User: An arginine sits among exposed hydrophobic side chains on my target, the EIIA component of a putative Streptococcus PTS system. The binder is a 77-residue minibinder.

Target: METNFLELYLNQDFSSQDDVYHFLAEKLAKENHLTVSEIVTKFIKREKLGNIQIYDRIIMPHFNEQGISNKIIILRTNRVISKWSEQLKNVQLIIALIIDSDVSPQEKEYFQKFIKN

Starting binder: NEAMKAIEKMVLKAGEIILDRVGETLGIPKKKVKRMKERFRRKLEKEFKKIRKMGPRATEDHYFLALYKVLKQVLSN

Structure prediction before any mutation:
Amino acid sequence: METNFLELYLNQDFSSQDDVYHFLAEKLAKENHLTVSEIVTKFIKREKLGNIQIYDRIIMPHFNEQGISNKIIILRTNRVISKWSEQLKNVQLIIALIIDSDVSPQEKEYFQKFIKN
Amino acid sequence: NEAMKAIEKMVLKAGEIILDRVGETLGIPKKKVKRMKERFRRKLEKEFKKIRKMGPRATEDHYFLALYKVLKQVLSN
């Protein structure tokens, strides 16, 4: 049921933030009302609000959006992206986390079923 | 070795942070998130043991596949 919730892409040839954000946005736009450009903008705007680095060489680009499909996309690039932005260097693992700000009753019940025990 | 230890630490940390963020966004109680992370760590260690037994055939991709597999198990059930 939640088989598309988590995706993994290994051996990617990304050289920049722009490469990564467009790759992610193309995947996300197929399932949502947002365009590729709008999604890229949301990633960039969120990144300006706070640090997305969660560990050495690991970043977690993320945003919440009303009515968007929940998604976790794990990307691993073959070569370290040496300059992601002016503030971030040496990115190798990208974990994109996109969560609907209005969690549907079905999705909430799905997760809550395992939590109550 | 040092390279394998670094990848294992990276994968473990990534999974724990993902679970923290998912729990925060979905309003999952912190006690439940803690139990999810404990299950994640136990299941991940089992996968790490399998990868270590592969010896020279083990690659970084095996570790990222383990992250994916275990997260799917913990988040889906």

Does swapping binder isoleucine 18 to threonine make a better or worse predicted binder?

Reply: All structures and outcomes here are predictions, with no measurements behind them. Each round compares binder swaps with the reference, the best design so far.

Ile18, in helix 1, rests against target Ile95. Threonine gives a far better predicted binder, which becomes the reference. It only grazes target Met60, Ile72 and Ile95, so a smaller side chain may let the helix settle more comfortably.

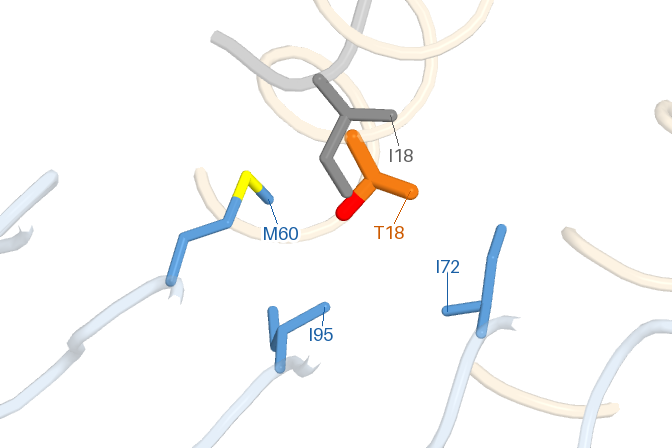
Isoleucine 18 (gray, old) to threonine (orange, new), with target Met60, Ile72 and Ile95 (blue). Here and below, any dashes link polar atoms that lie close in one sampled model; only those that persist from model to model count as bonds in the text.

User: Is tyrosine 68 to alanine expected to tighten binding?

Reply: Tyr68, in helix 3, lies across target strand residues Leu6, Glu7 and Leu8. Predicted binding is weaker, so tyrosine stays. Alanine reaches only Leu8, and a new contact between binder Lys72 and target Phe5 apparently cannot replace the lost coverage.

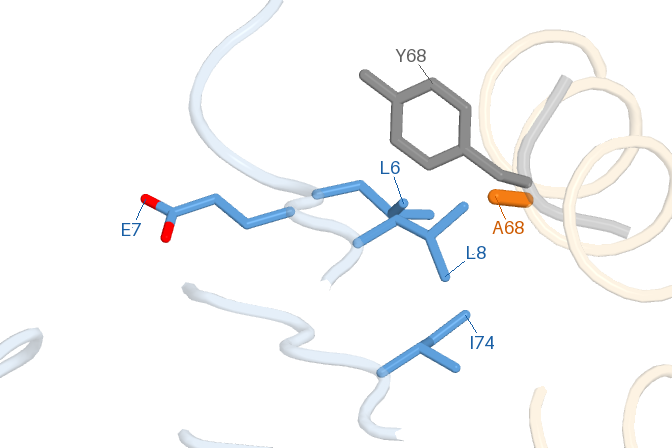
Tyrosine 68 to alanine, with target Leu6, Glu7, Leu8 and Ile74.

User: Is tyrosine 68 to arginine, against that same strand, predicted to keep, gain or lose binding?

Reply: It is expected to lose a great deal, and the reference stands. No reliable bound arrangement emerges; perhaps arginine's charged head fits poorly beside the target's leucines.

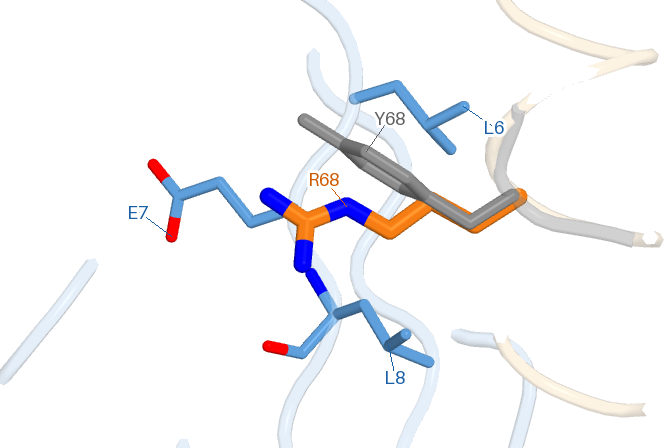
Tyrosine 68 to arginine, overlaid on the earlier pose, with target Leu6, Glu7 and Leu8.

User: With methionine 36 to leucine and aspartate 61 to glutamate, is it predicted to bind less or more avidly?

Reply: Met36, in helix 2, has no lasting contact; Asp61, in helix 3, touches target Leu10 and hydrogen-bonds to Asn11. Less avidly, by prediction, so neither is kept. Leu36 also lacks a partner, while the longer Glu61 keeps Leu10 but loses the hydrogen bond, which may contribute.

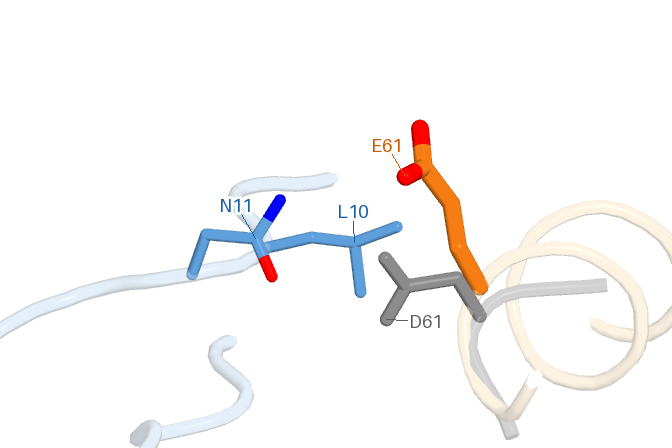
Aspartate 61 to glutamate, with target Leu10 and Asn11.

User: Take valine 22 to methionine with phenylalanine 64 to arginine. What happens to modelled binding?

Reply: Val22, in helix 1, brushes target Ile72 and Leu97; Phe64, in helix 3, meets target Leu10, Arg76 and Leu93. Predicted binding decreases sharply, and both are dropped. The complex is uncertain, but charge repulsion from Arg76 or crowding by methionine could be responsible.

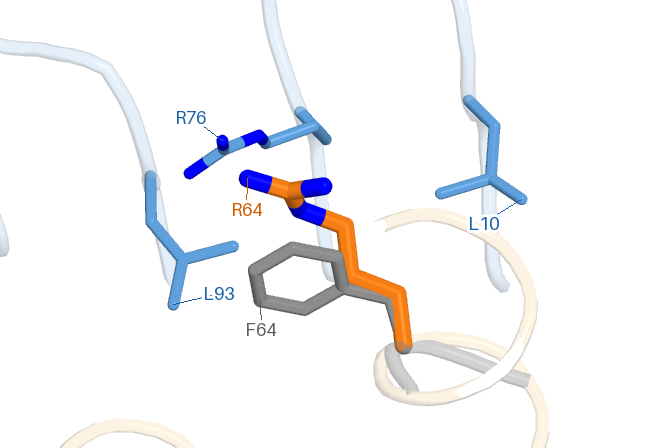
Phenylalanine 64 to arginine, overlaid on the earlier pose, with target Leu10, Arg76 and Leu93.

User: What happens to predicted affinity with threonine 25 to tryptophan and aspartate 61 to leucine?

Reply: Thr25, in helix 1, touches target Ile99, and Asp61 meets target Leu10 and Asn11. Computed affinity falls steeply, so the reference stays. There is no dependable pose; tryptophan may be too bulky, and leucine's side chain cannot hydrogen-bond.

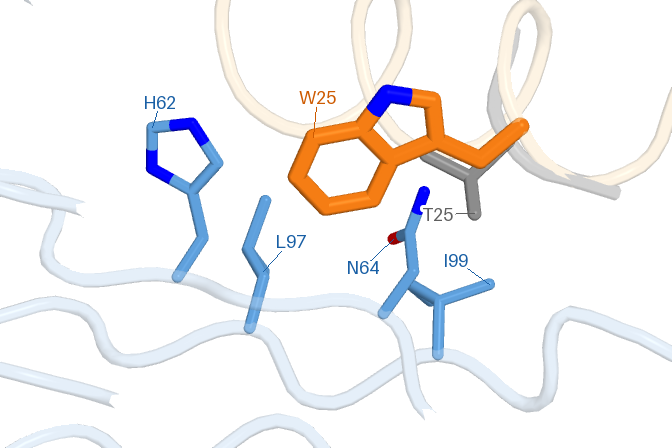
Threonine 25 to tryptophan, with target His62, Asn64, Leu97 and Ile99.

User: Are isoleucine 17 to alanine and phenylalanine 64 to leucine expected to make a better or worse binder?

Reply: Ile17, in helix 1, touches target Ile54; Phe64 meets target Leu10, Arg76 and Leu93. The predicted binder is better, and both carry forward. The smaller residues keep those partners, while binder Arg21, Val22 and Lys72 gain packing against target His62, Leu97 and Leu6, respectively. Binder Asp61 loses its hydrogen bond. Together, the swaps may allow a closer fit.

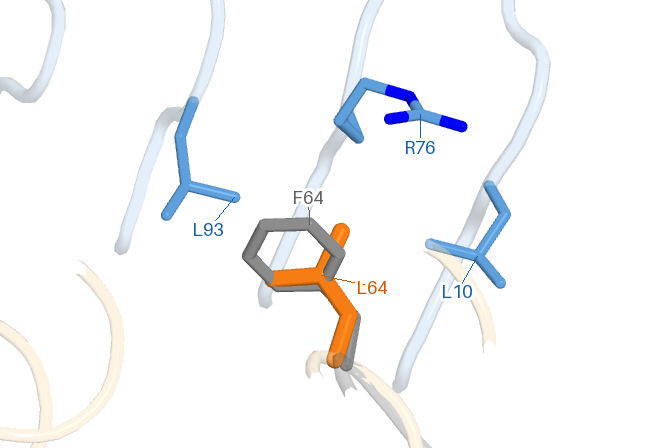
Phenylalanine 64 to leucine, with target Leu10, Arg76 and Leu93.

User: Is predicted binding tighter with arginine 21 to alanine and aspartate 61 to isoleucine?

Reply: Arg21, in helix 1, lies against target Met60, His62 and Leu97, near the similarly charged Arg46. Asp61 touches target Leu10 and now forms a salt bridge with Arg76. Modelled binding is far weaker, and neither is kept. No clear pose results, plausibly because both the packing and the salt bridge are removed.

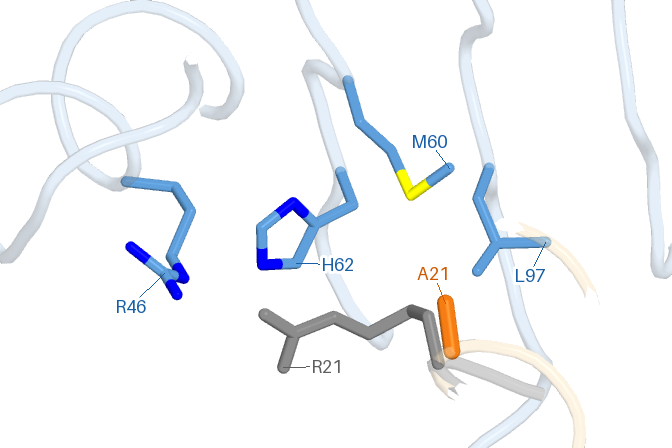
Arginine 21 to alanine, overlaid on the earlier pose, with target Arg46, Met60, His62 and Leu97.

User: Is methionine 4 to arginine with lysine 72 to isoleucine predicted to keep, gain or lose binding?

Reply: Met4, early in helix 1, has no regular partner; Lys72, in helix 3, touches target Leu6. A large loss is expected, so the reference stands. Arg4 also lacks a partner and Ile72 still meets Leu6, leaving the loss unexplained.

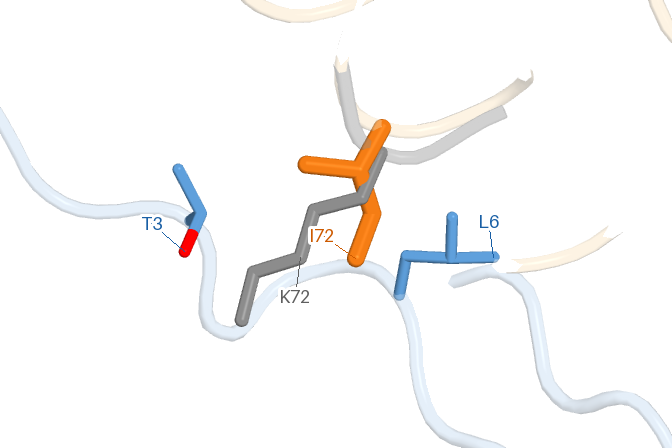
Lysine 72 to isoleucine, with target Thr3 and Leu6.

User: With lysine 9 to methionine and isoleucine 28 to valine, is it expected to bind less or more avidly?

Reply: Lys9, in helix 1, touches target Tyr55; Ile28, in a loop, touches target Ile115. More avidly, by prediction, and this becomes the reference. Met9 only skims Tyr55, while Val28 settles against target Tyr110 and Phe111. That aromatic packing may offset binder Pro29 losing Ile115 and binder Asp61 losing its salt bridge, though neither swap is tested alone.

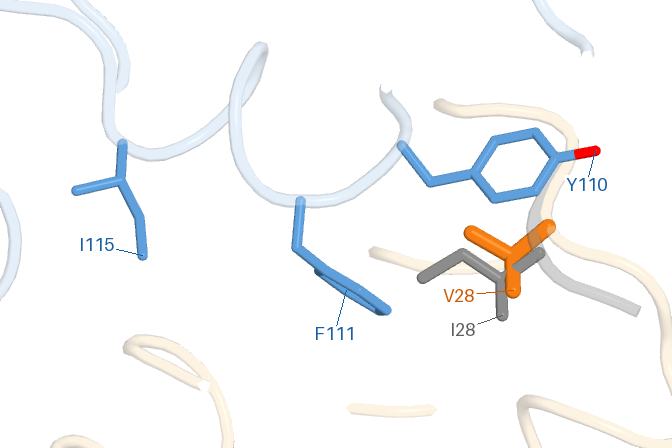
Isoleucine 28 to valine, with target Tyr110, Phe111 and Ile115.

User: Take arginine 21 to lysine. What happens to modelled binding?

Reply: Arg21 still covers target Met60, His62 and Leu97, near Arg46. Predicted binding stays about level, and arginine remains. Lysine keeps those neighbors and hydrogen-bonds to His62, suggesting that either long side chain supplies the packing.

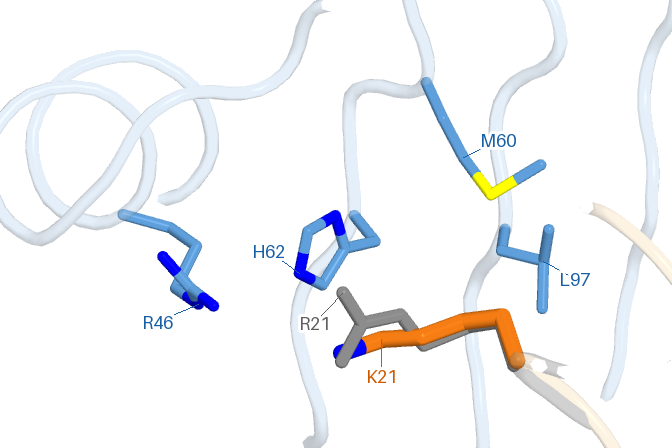
Arginine 21 to lysine, with target Arg46, Met60, His62 and Leu97.

User: What does lysine 13 to phenylalanine do to predicted affinity?

Reply: Lys13, in helix 1, leans on target Tyr55. Computed affinity falls sharply, so lysine stays. The ring reaches target Ile54 and Tyr55, and binder Leu65 gains target Leu10, but binder Ala17 and Leu67 lose target Ile54 and Ile74. The added bulk may shift the binder.

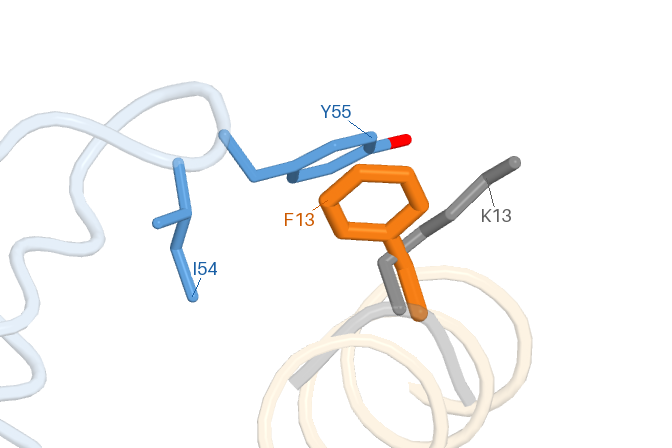
Lysine 13 to phenylalanine, with target Ile54 and Tyr55.

User: Is the modelled binder better or worse with valine 22 to glutamate and serine 76 to aspartate?

Reply: Val22 now nestles among target Leu97, Phe111 and Phe114; Ser76, ending helix 3, grazes target Phe5 and Ile115. It is predicted to be far worse, and both are dropped. Glu22 meets target Ile72 instead, and Asp76 brushes target Glu2 and Phe114. Putting charge into a hydrophobic cluster is a likely cost.

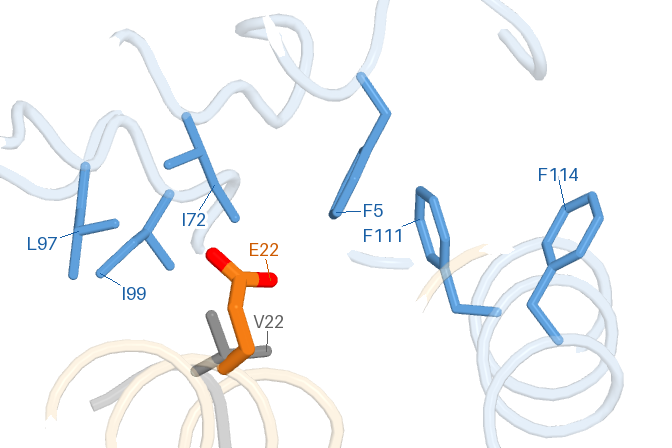
Valine 22 to glutamate, with target Ile72, Leu97, Phe111 and Phe114.

User: Are tyrosine 68 to lysine and lysine 72 to isoleucine expected to tighten binding?

Reply: Tyr68 spans target Leu6, Glu7 and Leu8; Lys72 now touches target Thr3. Modelled binding is essentially unchanged, so the reference stays. Lys68 keeps both leucines, Ile72 meets Thr3 and Leu6, and binder Met10 and Leu71 gain target Leu93 and Leu6. This packing may compensate for the missing ring.

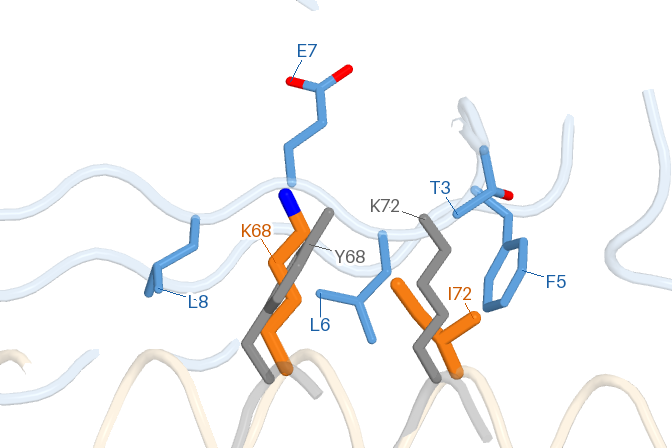
Tyrosine 68 to lysine and lysine 72 to isoleucine, with target Thr3, Phe5, Leu6, Glu7 and Leu8.

User: Is alanine 14 to serine predicted to keep, gain or lose binding?

Reply: Ala14, in helix 1, lightly contacts target Ile54, Ile58, Leu93 and Ile95. Binding is expected to hold, and alanine remains. Serine adds only a faint touch on target Met60 and seems small enough to fit.

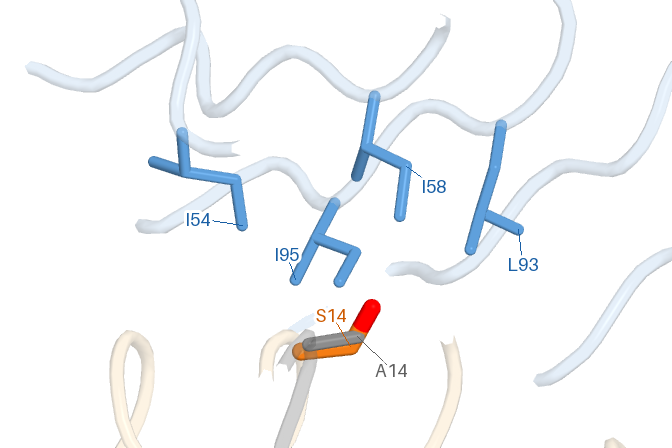
Alanine 14 to serine, with target Ile54, Ile58, Leu93 and Ile95.

User: With valine 28 to isoleucine and lysine 72 to glutamate, is it predicted to bind less or more avidly?

Reply: Val28 rests on target Tyr110 and Phe111, and Lys72 on target Thr3. Far less avidly, by prediction, so neither is kept. Ile28 meets target Gln112 instead, and Glu72 just grazes target Leu6. Lost aromatic packing, the reversed charge or both could matter.

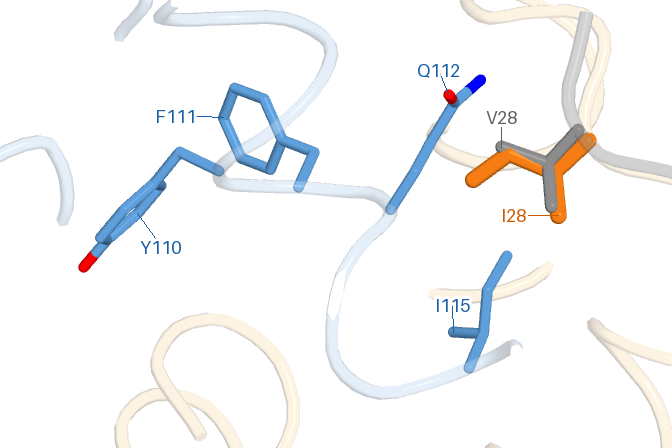
Valine 28 to isoleucine, with target Tyr110, Phe111, Gln112 and Ile115.

User: Take proline 29 to valine with lysine 32 to glutamate. What happens to modelled binding?

Reply: Pro29, in the loop, skims target Tyr110; Lys32, in helix 2, now has no stable partner. Predicted binding decreases, and the reference stands. Val29 makes no lasting contact, and Glu32 scarcely reaches target Lys108. The contacts explain little, though losing proline may loosen the loop.

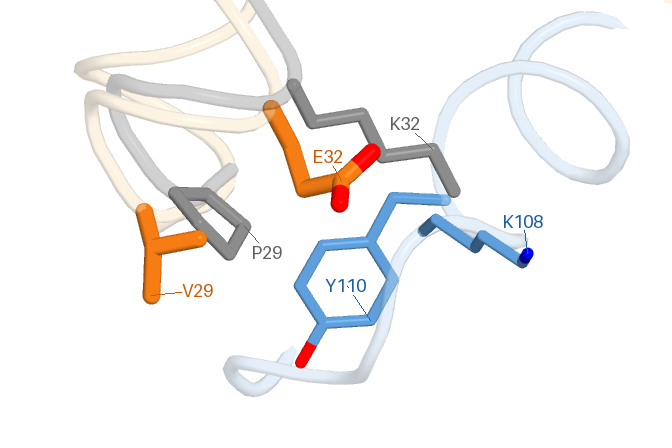
Proline 29 to valine and lysine 32 to glutamate, with target Lys108 and Tyr110.

User: Which design ranks highest, and what does this target want?

Reply: The round ten reference, predicted to bind far better than the start. It carries Met9, Ala17, Thr18, Val28 and Leu64.

Final binder: NEAMKAIEMMVLKAGEATLDRVGETLGVPKKKVKRMKERFRRKLEKEFKKIRKMGPRATEDHYLLALYKVLKQVLSN

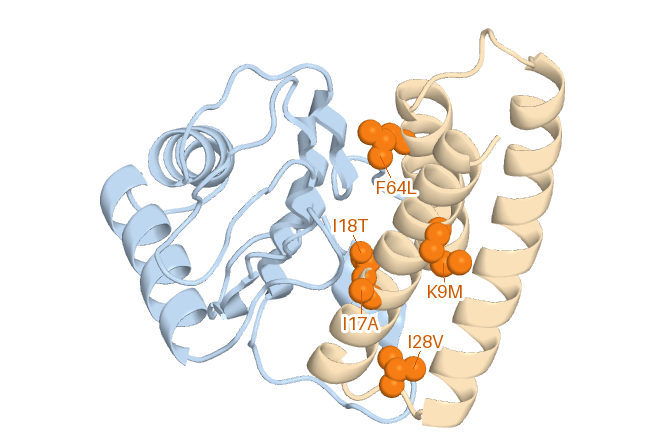
The final complex, with the target pale blue, the binder pale orange and side chains that differ from the start as orange spheres.

The predictions favor broad, mostly hydrophobic coverage without excess bulk. On binder helix 1, that means small residues at 14, 17 and 18, Met10 and Lys13 against target Tyr55, and a long arginine or lysine at 21 across target Met60, His62 and Leu97. Compact binder valines at 22 and 28 suit the target's aromatic cluster of Tyr110, Phe111 and Phe114.

On helix 3, they favor Glu60 paired with target Arg76, Asp61 and a hydrophobic Leu64 beside target Leu10, and a residue at 68 that covers target Leu6 and Leu8: tyrosine, or lysine accompanied by binder Ile72.

They disfavor phenylalanine at binder position 13 and alanine or arginine at 68. Charge at 22 or 64, tryptophan at 25, alanine at 21 and replacing Asp61 or Pro29 also look unfavorable, though that evidence comes only from paired swaps.